Side-chain substitutions in a nanobody against a transposase zinc finger

The target is the zinc finger of an IS204/IS1001/IS1096/IS1165 transposase from Sphingomonas.

Target sequence: MGANTRLDSLSDLIKHKANVKLICPCGRVHIFDAERLNRYALLRSWNTQLEALRYRVRCTECQGRGVRLKATPEPPTLADPFPRTEVEWKRLHRRLRG

Starting nanobody: EVQLVESGGGLVQPGGSLRLSCAASGFTISKFVMSWVRQAPGKGLEWIGTIWSSGTIDYNPSLKSLVTISRDNSKNTLYLQMNSLRAEDTATYYCAALDTKDKFPVEGLMPYWGQGTTVTVSS

Residues are numbered sequentially along each chain, not by an antibody scheme. All structures and changes in binding described here are computed rather than measured.

The site on the target includes strand residues such as Leu22, His30, Phe32 and Arg58, helical residues Tyr40, Arg44 and Arg56, and loops carrying Thr60 and Ala79 to Phe82. The nanobody meets it mainly through CDR3, with further contacts from CDR2 and the framework. Each variant is made from the template, meaning the best design so far, and is compared with it.

Variant 1. Changing threonine 56 to arginine, phenylalanine 104 to tyrosine and valine 106 to glycine gives a far poorer predicted binder. In the template, Thr56 of CDR2 only grazes target Gln63. In CDR3, Phe104 nestles among target Leu22, Cys24, His30, Cys59 and Val67, while Val106 rests against target Phe32, Tyr40 and Trp46. Adding a hydroxyl to one nonpolar side chain and deleting the other plausibly spoils this packing, but the variant cannot be placed reliably on the target, so its contacts are unknown.

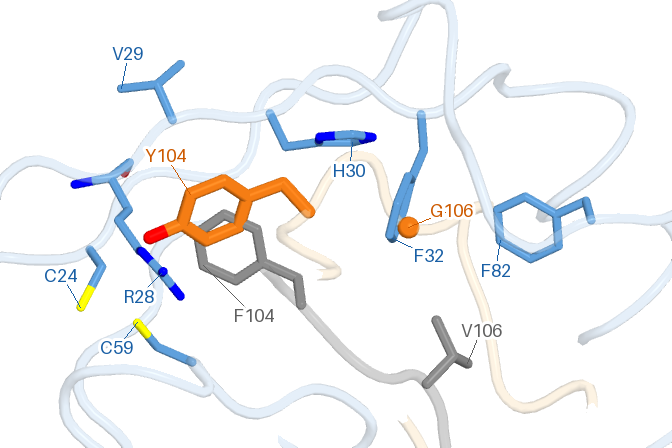
Phenylalanine 104 to tyrosine and valine 106 to glycine, overlaid on the template's pose, with old side chains gray, new ones orange and target residues, including His30, Phe32 and Phe82, blue. Each close-up shows one of several predicted models, with close polar atoms joined by dashes; the discussion ignores those that don't recur across predictions.

Variant 2. Computed binding goes down with tryptophan 52 to methionine, phenylalanine 104 to methionine and glutamate 107 to tyrosine. The template's Trp52 lies against target Arg58, Thr60 and Gln63, and its Glu107 forms salt bridges with target Arg44 and Arg56. Methionine lacks a flat aromatic face and tyrosine lacks the negative charge, so any of these substitutions could be responsible. No dependable model of the complex emerges.

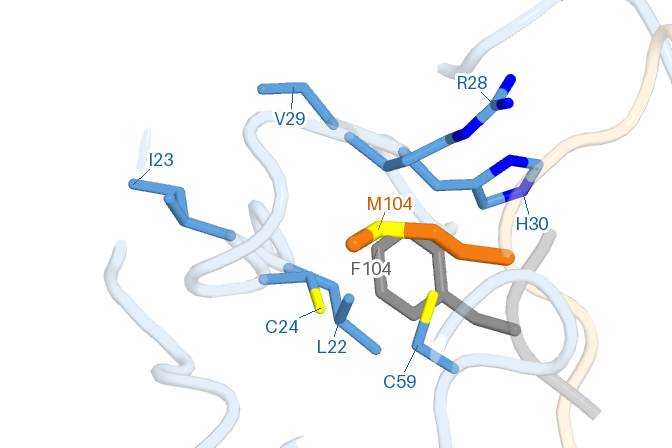
Phenylalanine 104 to methionine, with target Leu22, Cys24, His30 and Cys59.

Variant 3. Leucine 109 to aspartate is expected to reduce affinity. Binder Leu109 sits against target Tyr40, Pro81, Phe82 and Leu92, a largely nonpolar patch. The variant's position is uncertain, but a carboxylate here would probably give up its surrounding water for little in return.

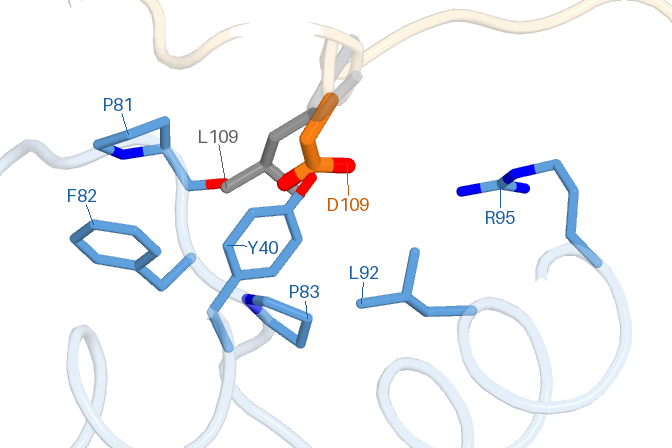
Leucine 109 to aspartate, with target Tyr40, Pro81, Phe82 and Leu92.

Variant 4. Phenylalanine 104 to arginine is inferior by the score. This substitution tests on its own the ring that fills the pocket around target Leu22, Cys24 and Val67. There is no trustworthy placement for the arginine, though a flexible, charged side chain seems a poor match for that nonpolar lining.

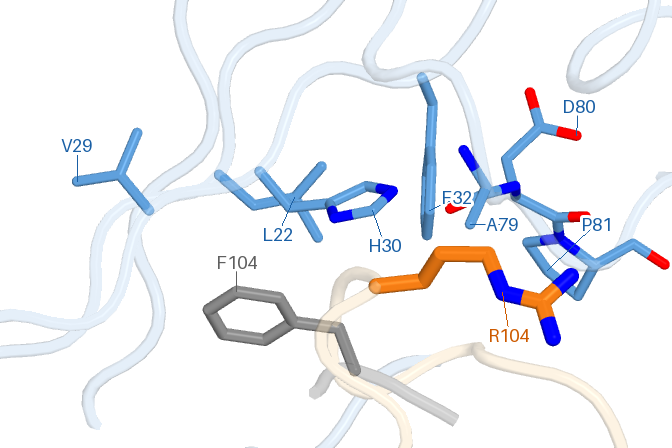
Phenylalanine 104 to arginine, overlaid on the template's pose, with target Leu22, His30, Phe32 and Asp80.

Variant 5. Pairing aspartate 102 to serine with phenylalanine 104 to arginine sends computed binding sharply down. In the template, Asp102 hydrogen-bonds to target Thr60 through its backbone, which serine could also do. The drop is larger than with the arginine alone, suggesting that serine adds a cost, but without a credible bound structure the contacts do not say why.

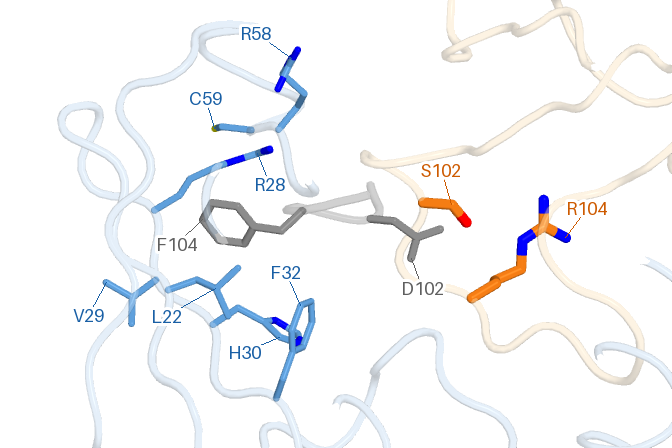
Phenylalanine 104 to arginine and aspartate 102 to serine, overlaid on the template's pose, with target Arg28, His30 and Arg58.

Variant 6. Aspartate 102 to tyrosine is expected to enhance affinity. In place of the backbone hydrogen bond to target Thr60, the new residue lies along the target loop of Ala79, Asp80 and Pro81. Aromatic rings pack well against proline, and removing a negative charge near Asp80 may also help. This apparently outweighs the loss of hydrogen bonds from binder Ser54 and Thr100 to target Gln63 and Thr60, respectively. The variant becomes the template.

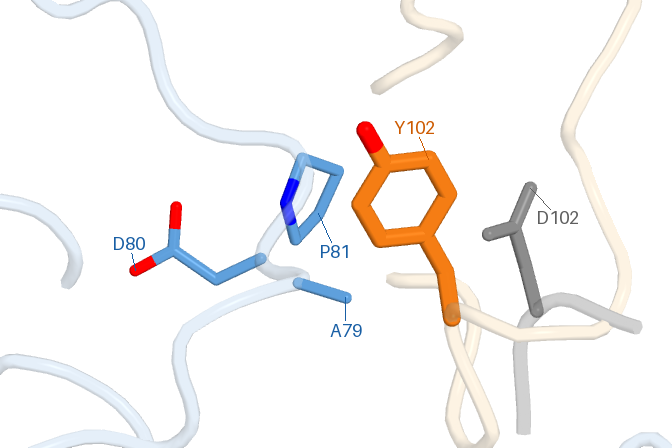
Aspartate 102 to tyrosine, with target Ala79, Asp80 and Pro81.

Variant 7. Together, tryptophan 52 to tyrosine, tyrosine 102 to isoleucine and phenylalanine 104 to aspartate are expected to hurt greatly. They shrink the ring beside target Arg58, remove the ring on target Pro81 and replace the pocket-filling phenylalanine with a short acid. The last looks least suitable chemically, but the effects cannot be separated and the binding mode is unresolved.

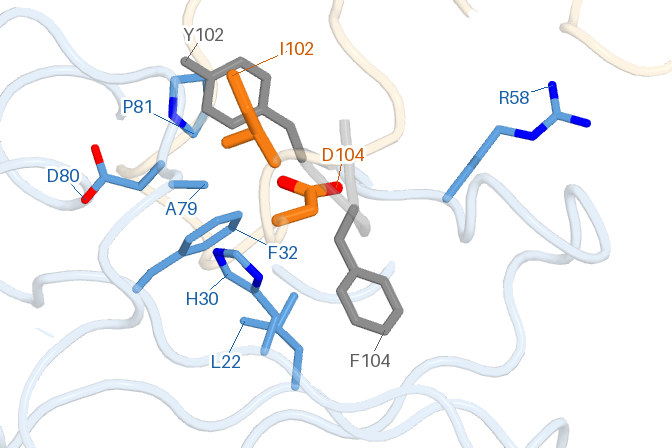
Phenylalanine 104 to aspartate and tyrosine 102 to isoleucine, overlaid on the template's pose, with target Leu22, His30 and Pro81.

Variant 8. With lysine 101 to arginine, phenylalanine 104 to alanine and glutamate 107 to arginine, the nanobody is a much poorer predicted binder. Binder Lys101 touches target Ala79, and its replacement keeps the charge. Alanine, however, would leave the Phe104 pocket mostly empty, and binder Arg107 would bring positive charge toward target Arg44 and Arg56. These are inferences from the template, since the variant has no reliable fit.

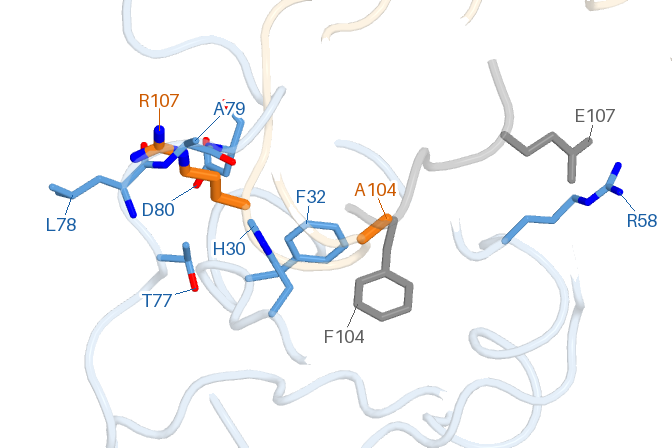
Phenylalanine 104 to alanine and glutamate 107 to arginine, overlaid on the template's pose, with target His30, Phe32, Arg58 and Asp80.

Variant 9. Tyrosine 102 to arginine, proline 105 to methionine and leucine 109 to tryptophan leave computed binding about level. Binder Arg102 still touches target Pro81 and hydrogen-bonds to the backbone of target Ala79. Binder Met105 keeps the backbone pairing with target Arg58 but loses proline's contact with target Thr60. Binder Trp109 covers much the same patch as leucine and adds a hydrogen bond to the backbone of target Pro81. Each change may be tolerated, or gains and losses may cancel. None is carried forward.

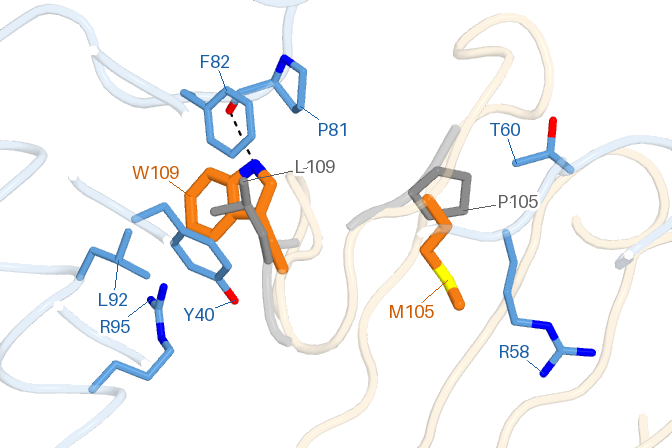
Leucine 109 to tryptophan and proline 105 to methionine, with target Tyr40, Arg58, Thr60 and Pro81.

Variant 10. Proline 105 to valine makes a better predicted binder. Valine keeps the backbone hydrogen bond with target Arg58 and gives up the packing against target Thr60, so its own contacts do not explain the gain. Nearby, the backbone of binder Thr100 now bonds to target Arg28, and binder Lys103 reaches target His30. Removing proline's ring constraint may let the loop settle differently. Val105 joins the template.

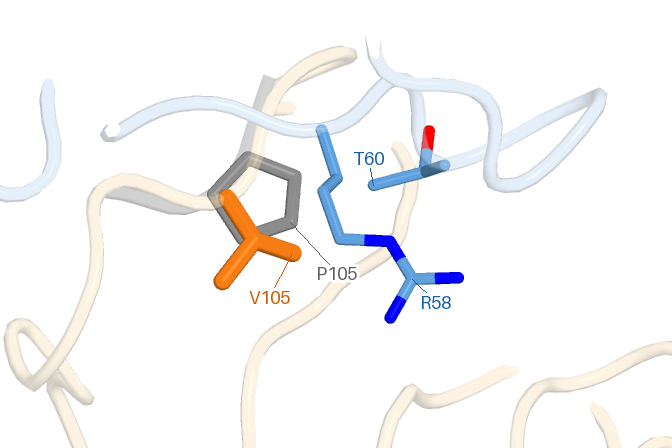
Proline 105 to valine, with target Arg58 and Thr60.

Variant 11. The combination of tyrosine 102 to aspartate and valine 106 to leucine is expected to reduce affinity. Binder Asp102 recovers its backbone bond to target Thr60 but leaves the target's Ala79 to Pro81 loop. Binder Leu106 keeps target Phe32 and trades Tyr40 and Trp46 for Leu37, Val57 and Phe82. Undoing the favorable tyrosine could account for the decline, so leucine's own effect remains open.

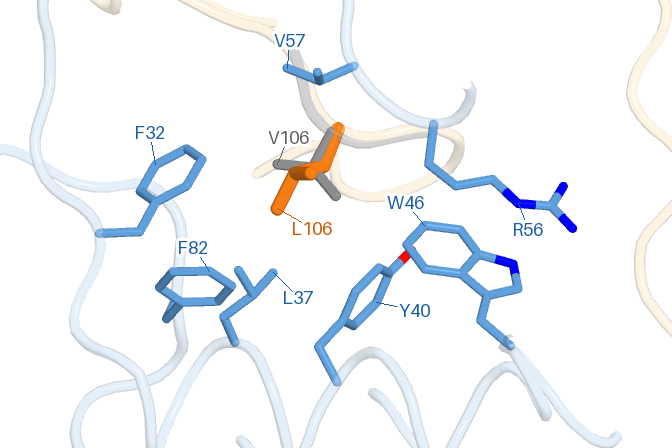
Valine 106 to leucine, with target Phe32, Leu37, Tyr40 and Trp46.

Variant 12. A design carrying phenylalanine 104 to serine, valine 106 to isoleucine and glycine 108 to threonine is far inferior by the score. Binder Ser104 touches only target Phe32, abandoning the pocket that the ring filled. Meanwhile, binder Ile106 adds target Phe82 to valine's contacts, and binder Thr108 adds hydrogen bonds to target Tyr40 and Arg44. The emptied pocket is the likeliest cause, although threonine could also strain the loop where glycine was.

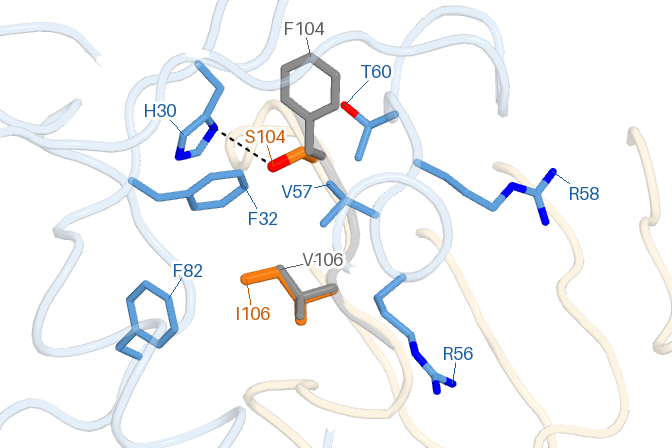
Phenylalanine 104 to serine and valine 106 to isoleucine, with target His30, Phe32 and Phe82.

Variant 13. Computed binding goes up with lysine 103 to glycine and valine 106 to isoleucine. Binder Gly103 loses lysine's packing against target Arg28 and His30 and its bond to target Val29, yet keeps the backbone hydrogen bonds to target Thr60. Binder Ile106 retains target Phe32, Tyr40 and Trp46 while reaching Leu37 and Phe82. Its extra carbon plausibly fills this hydrophobic hollow more fully, though glycine's flexibility may contribute too. Both substitutions enter the template.

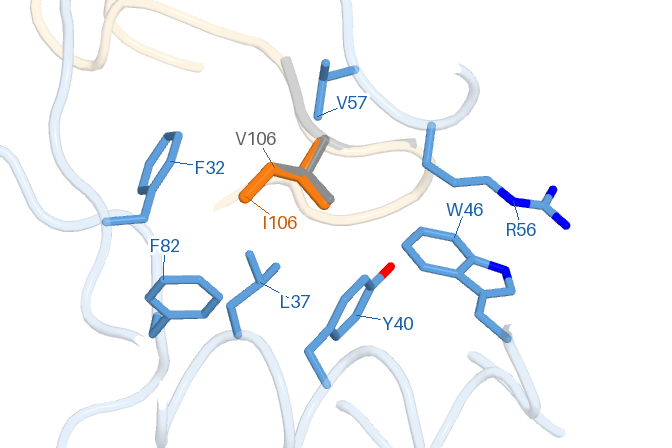
Valine 106 to isoleucine, with target Phe32, Leu37, Tyr40, Trp46 and Phe82.

Variant 14. Tryptophan 52 to tyrosine, threonine 100 to valine and glutamate 107 to aspartate are together expected to hurt. Binder Asp107 preserves the backbone hydrogen bonds but loses the salt bridges to target Arg44 and Arg56, presumably because it is one carbon shorter. Binder Tyr52 hydrogen-bonds to target Arg58 instead of packing against it and Thr60, and binder Val100 lacks the backbone bond to target Arg28. All three changes look modest, and any could share in the loss.

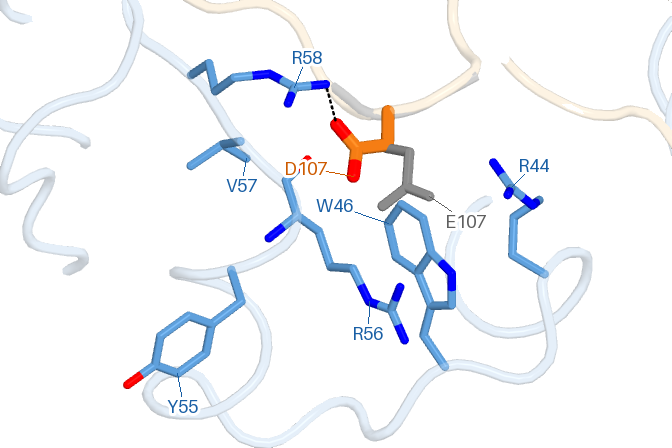
Glutamate 107 to aspartate, with target Arg44, Trp46 and Arg56.

Variant 15. Changing leucine 98 to phenylalanine, valine 105 to leucine and methionine 110 to phenylalanine yields a design superior by the score. Where binder Leu98 hardly reaches target Thr60, Phe98 rests against both Thr60 and Pro81. Binder Leu105 makes the same backbone bond to target Arg58 as valine, and binder position 110 has no consistent target contact before or after. The new ring at 98 offers the most visible explanation, but the others might shape the loop. All three pass into the template.

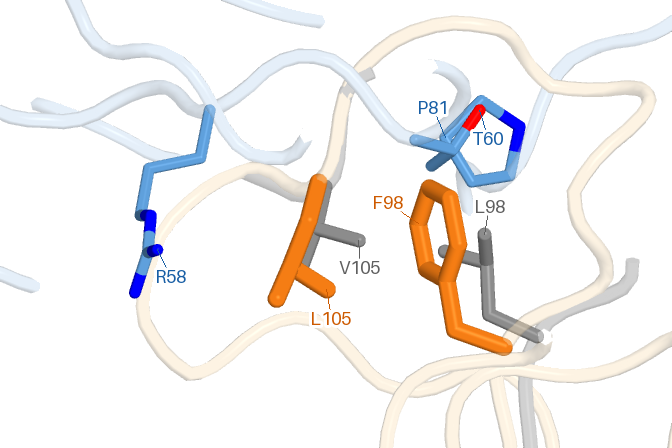
Valine 105 to leucine and leucine 98 to phenylalanine, with target Arg58, Thr60 and Pro81.

Variant 16. Isoleucine 106 to tryptophan leaves predicted binding essentially unchanged. The larger side chain keeps target Phe32, Leu37 and Trp46 and extends to Leu22, Leu53, Arg56 and Val57, but lets go of Tyr40 and Phe82. The hollow seems to accept the extra bulk without rewarding it, and the template keeps Ile106.

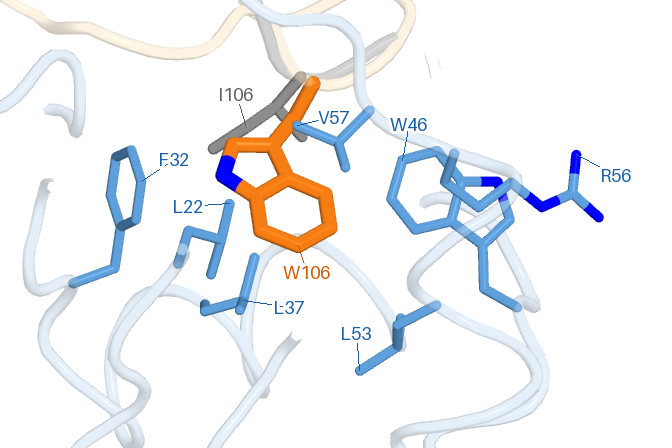
Isoleucine 106 to tryptophan, with target Leu22, Phe32, Trp46 and Leu53.

The best design overall is variant 15, a far better predicted binder than the starting nanobody, with a confidently modelled interface. It carries Phe98, Tyr102, Gly103, Leu105, Ile106 and Phe110, all in CDR3.

Final sequence: EVQLVESGGGLVQPGGSLRLSCAASGFTISKFVMSWVRQAPGKGLEWIGTIWSSGTIDYNPSLKSLVTISRDNSKNTLYLQMNSLRAEDTATYYCAAFDTKYGFLIEGLFPYWGQGTTVTVSS

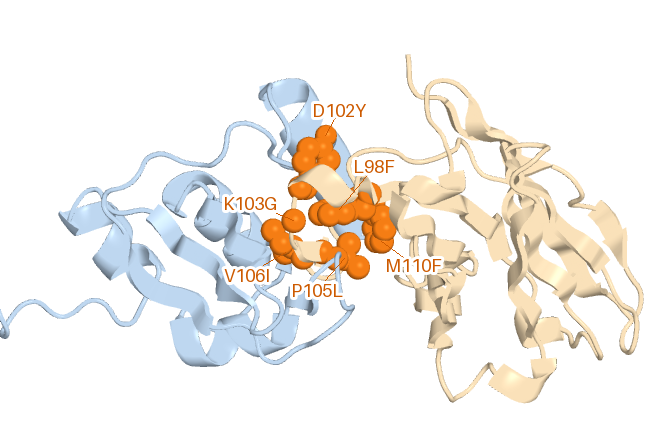
The whole final complex, with the target pale blue, the binder pale orange and the side chains that differ from the start as orange spheres.

Against this target, the predictions favor a CDR3 that combines hydrophobic packing with backbone hydrogen bonds to target Tyr40, Arg58 and Thr60. Binder Phe104 fills the pocket around target Leu22, Cys24 and Val67, and every variant replacing it is a poorer predicted binder, although only arginine is tested alone. Binder position 106 suits a hydrophobic side chain such as isoleucine, with no further gain from tryptophan, and position 109 suits a nonpolar one such as leucine. Beside target Pro81, tyrosine is favored over aspartate at binder position 102, and phenylalanine at 98 probably helps.

Binder positions 103 and 105 can work through their backbones, with glycine accepted at the first and valine or leucine preferred to proline at the second. The predictions also support keeping binder Glu107, which reaches target Arg44 and Arg56, and binder Trp52, which lies against target Arg58, though neither is changed in isolation. They argue against small or charged residues at binder position 104, an acid at 109 and, less certainly, glycine at 106 or a shortened, neutralized or reversed charge at 107.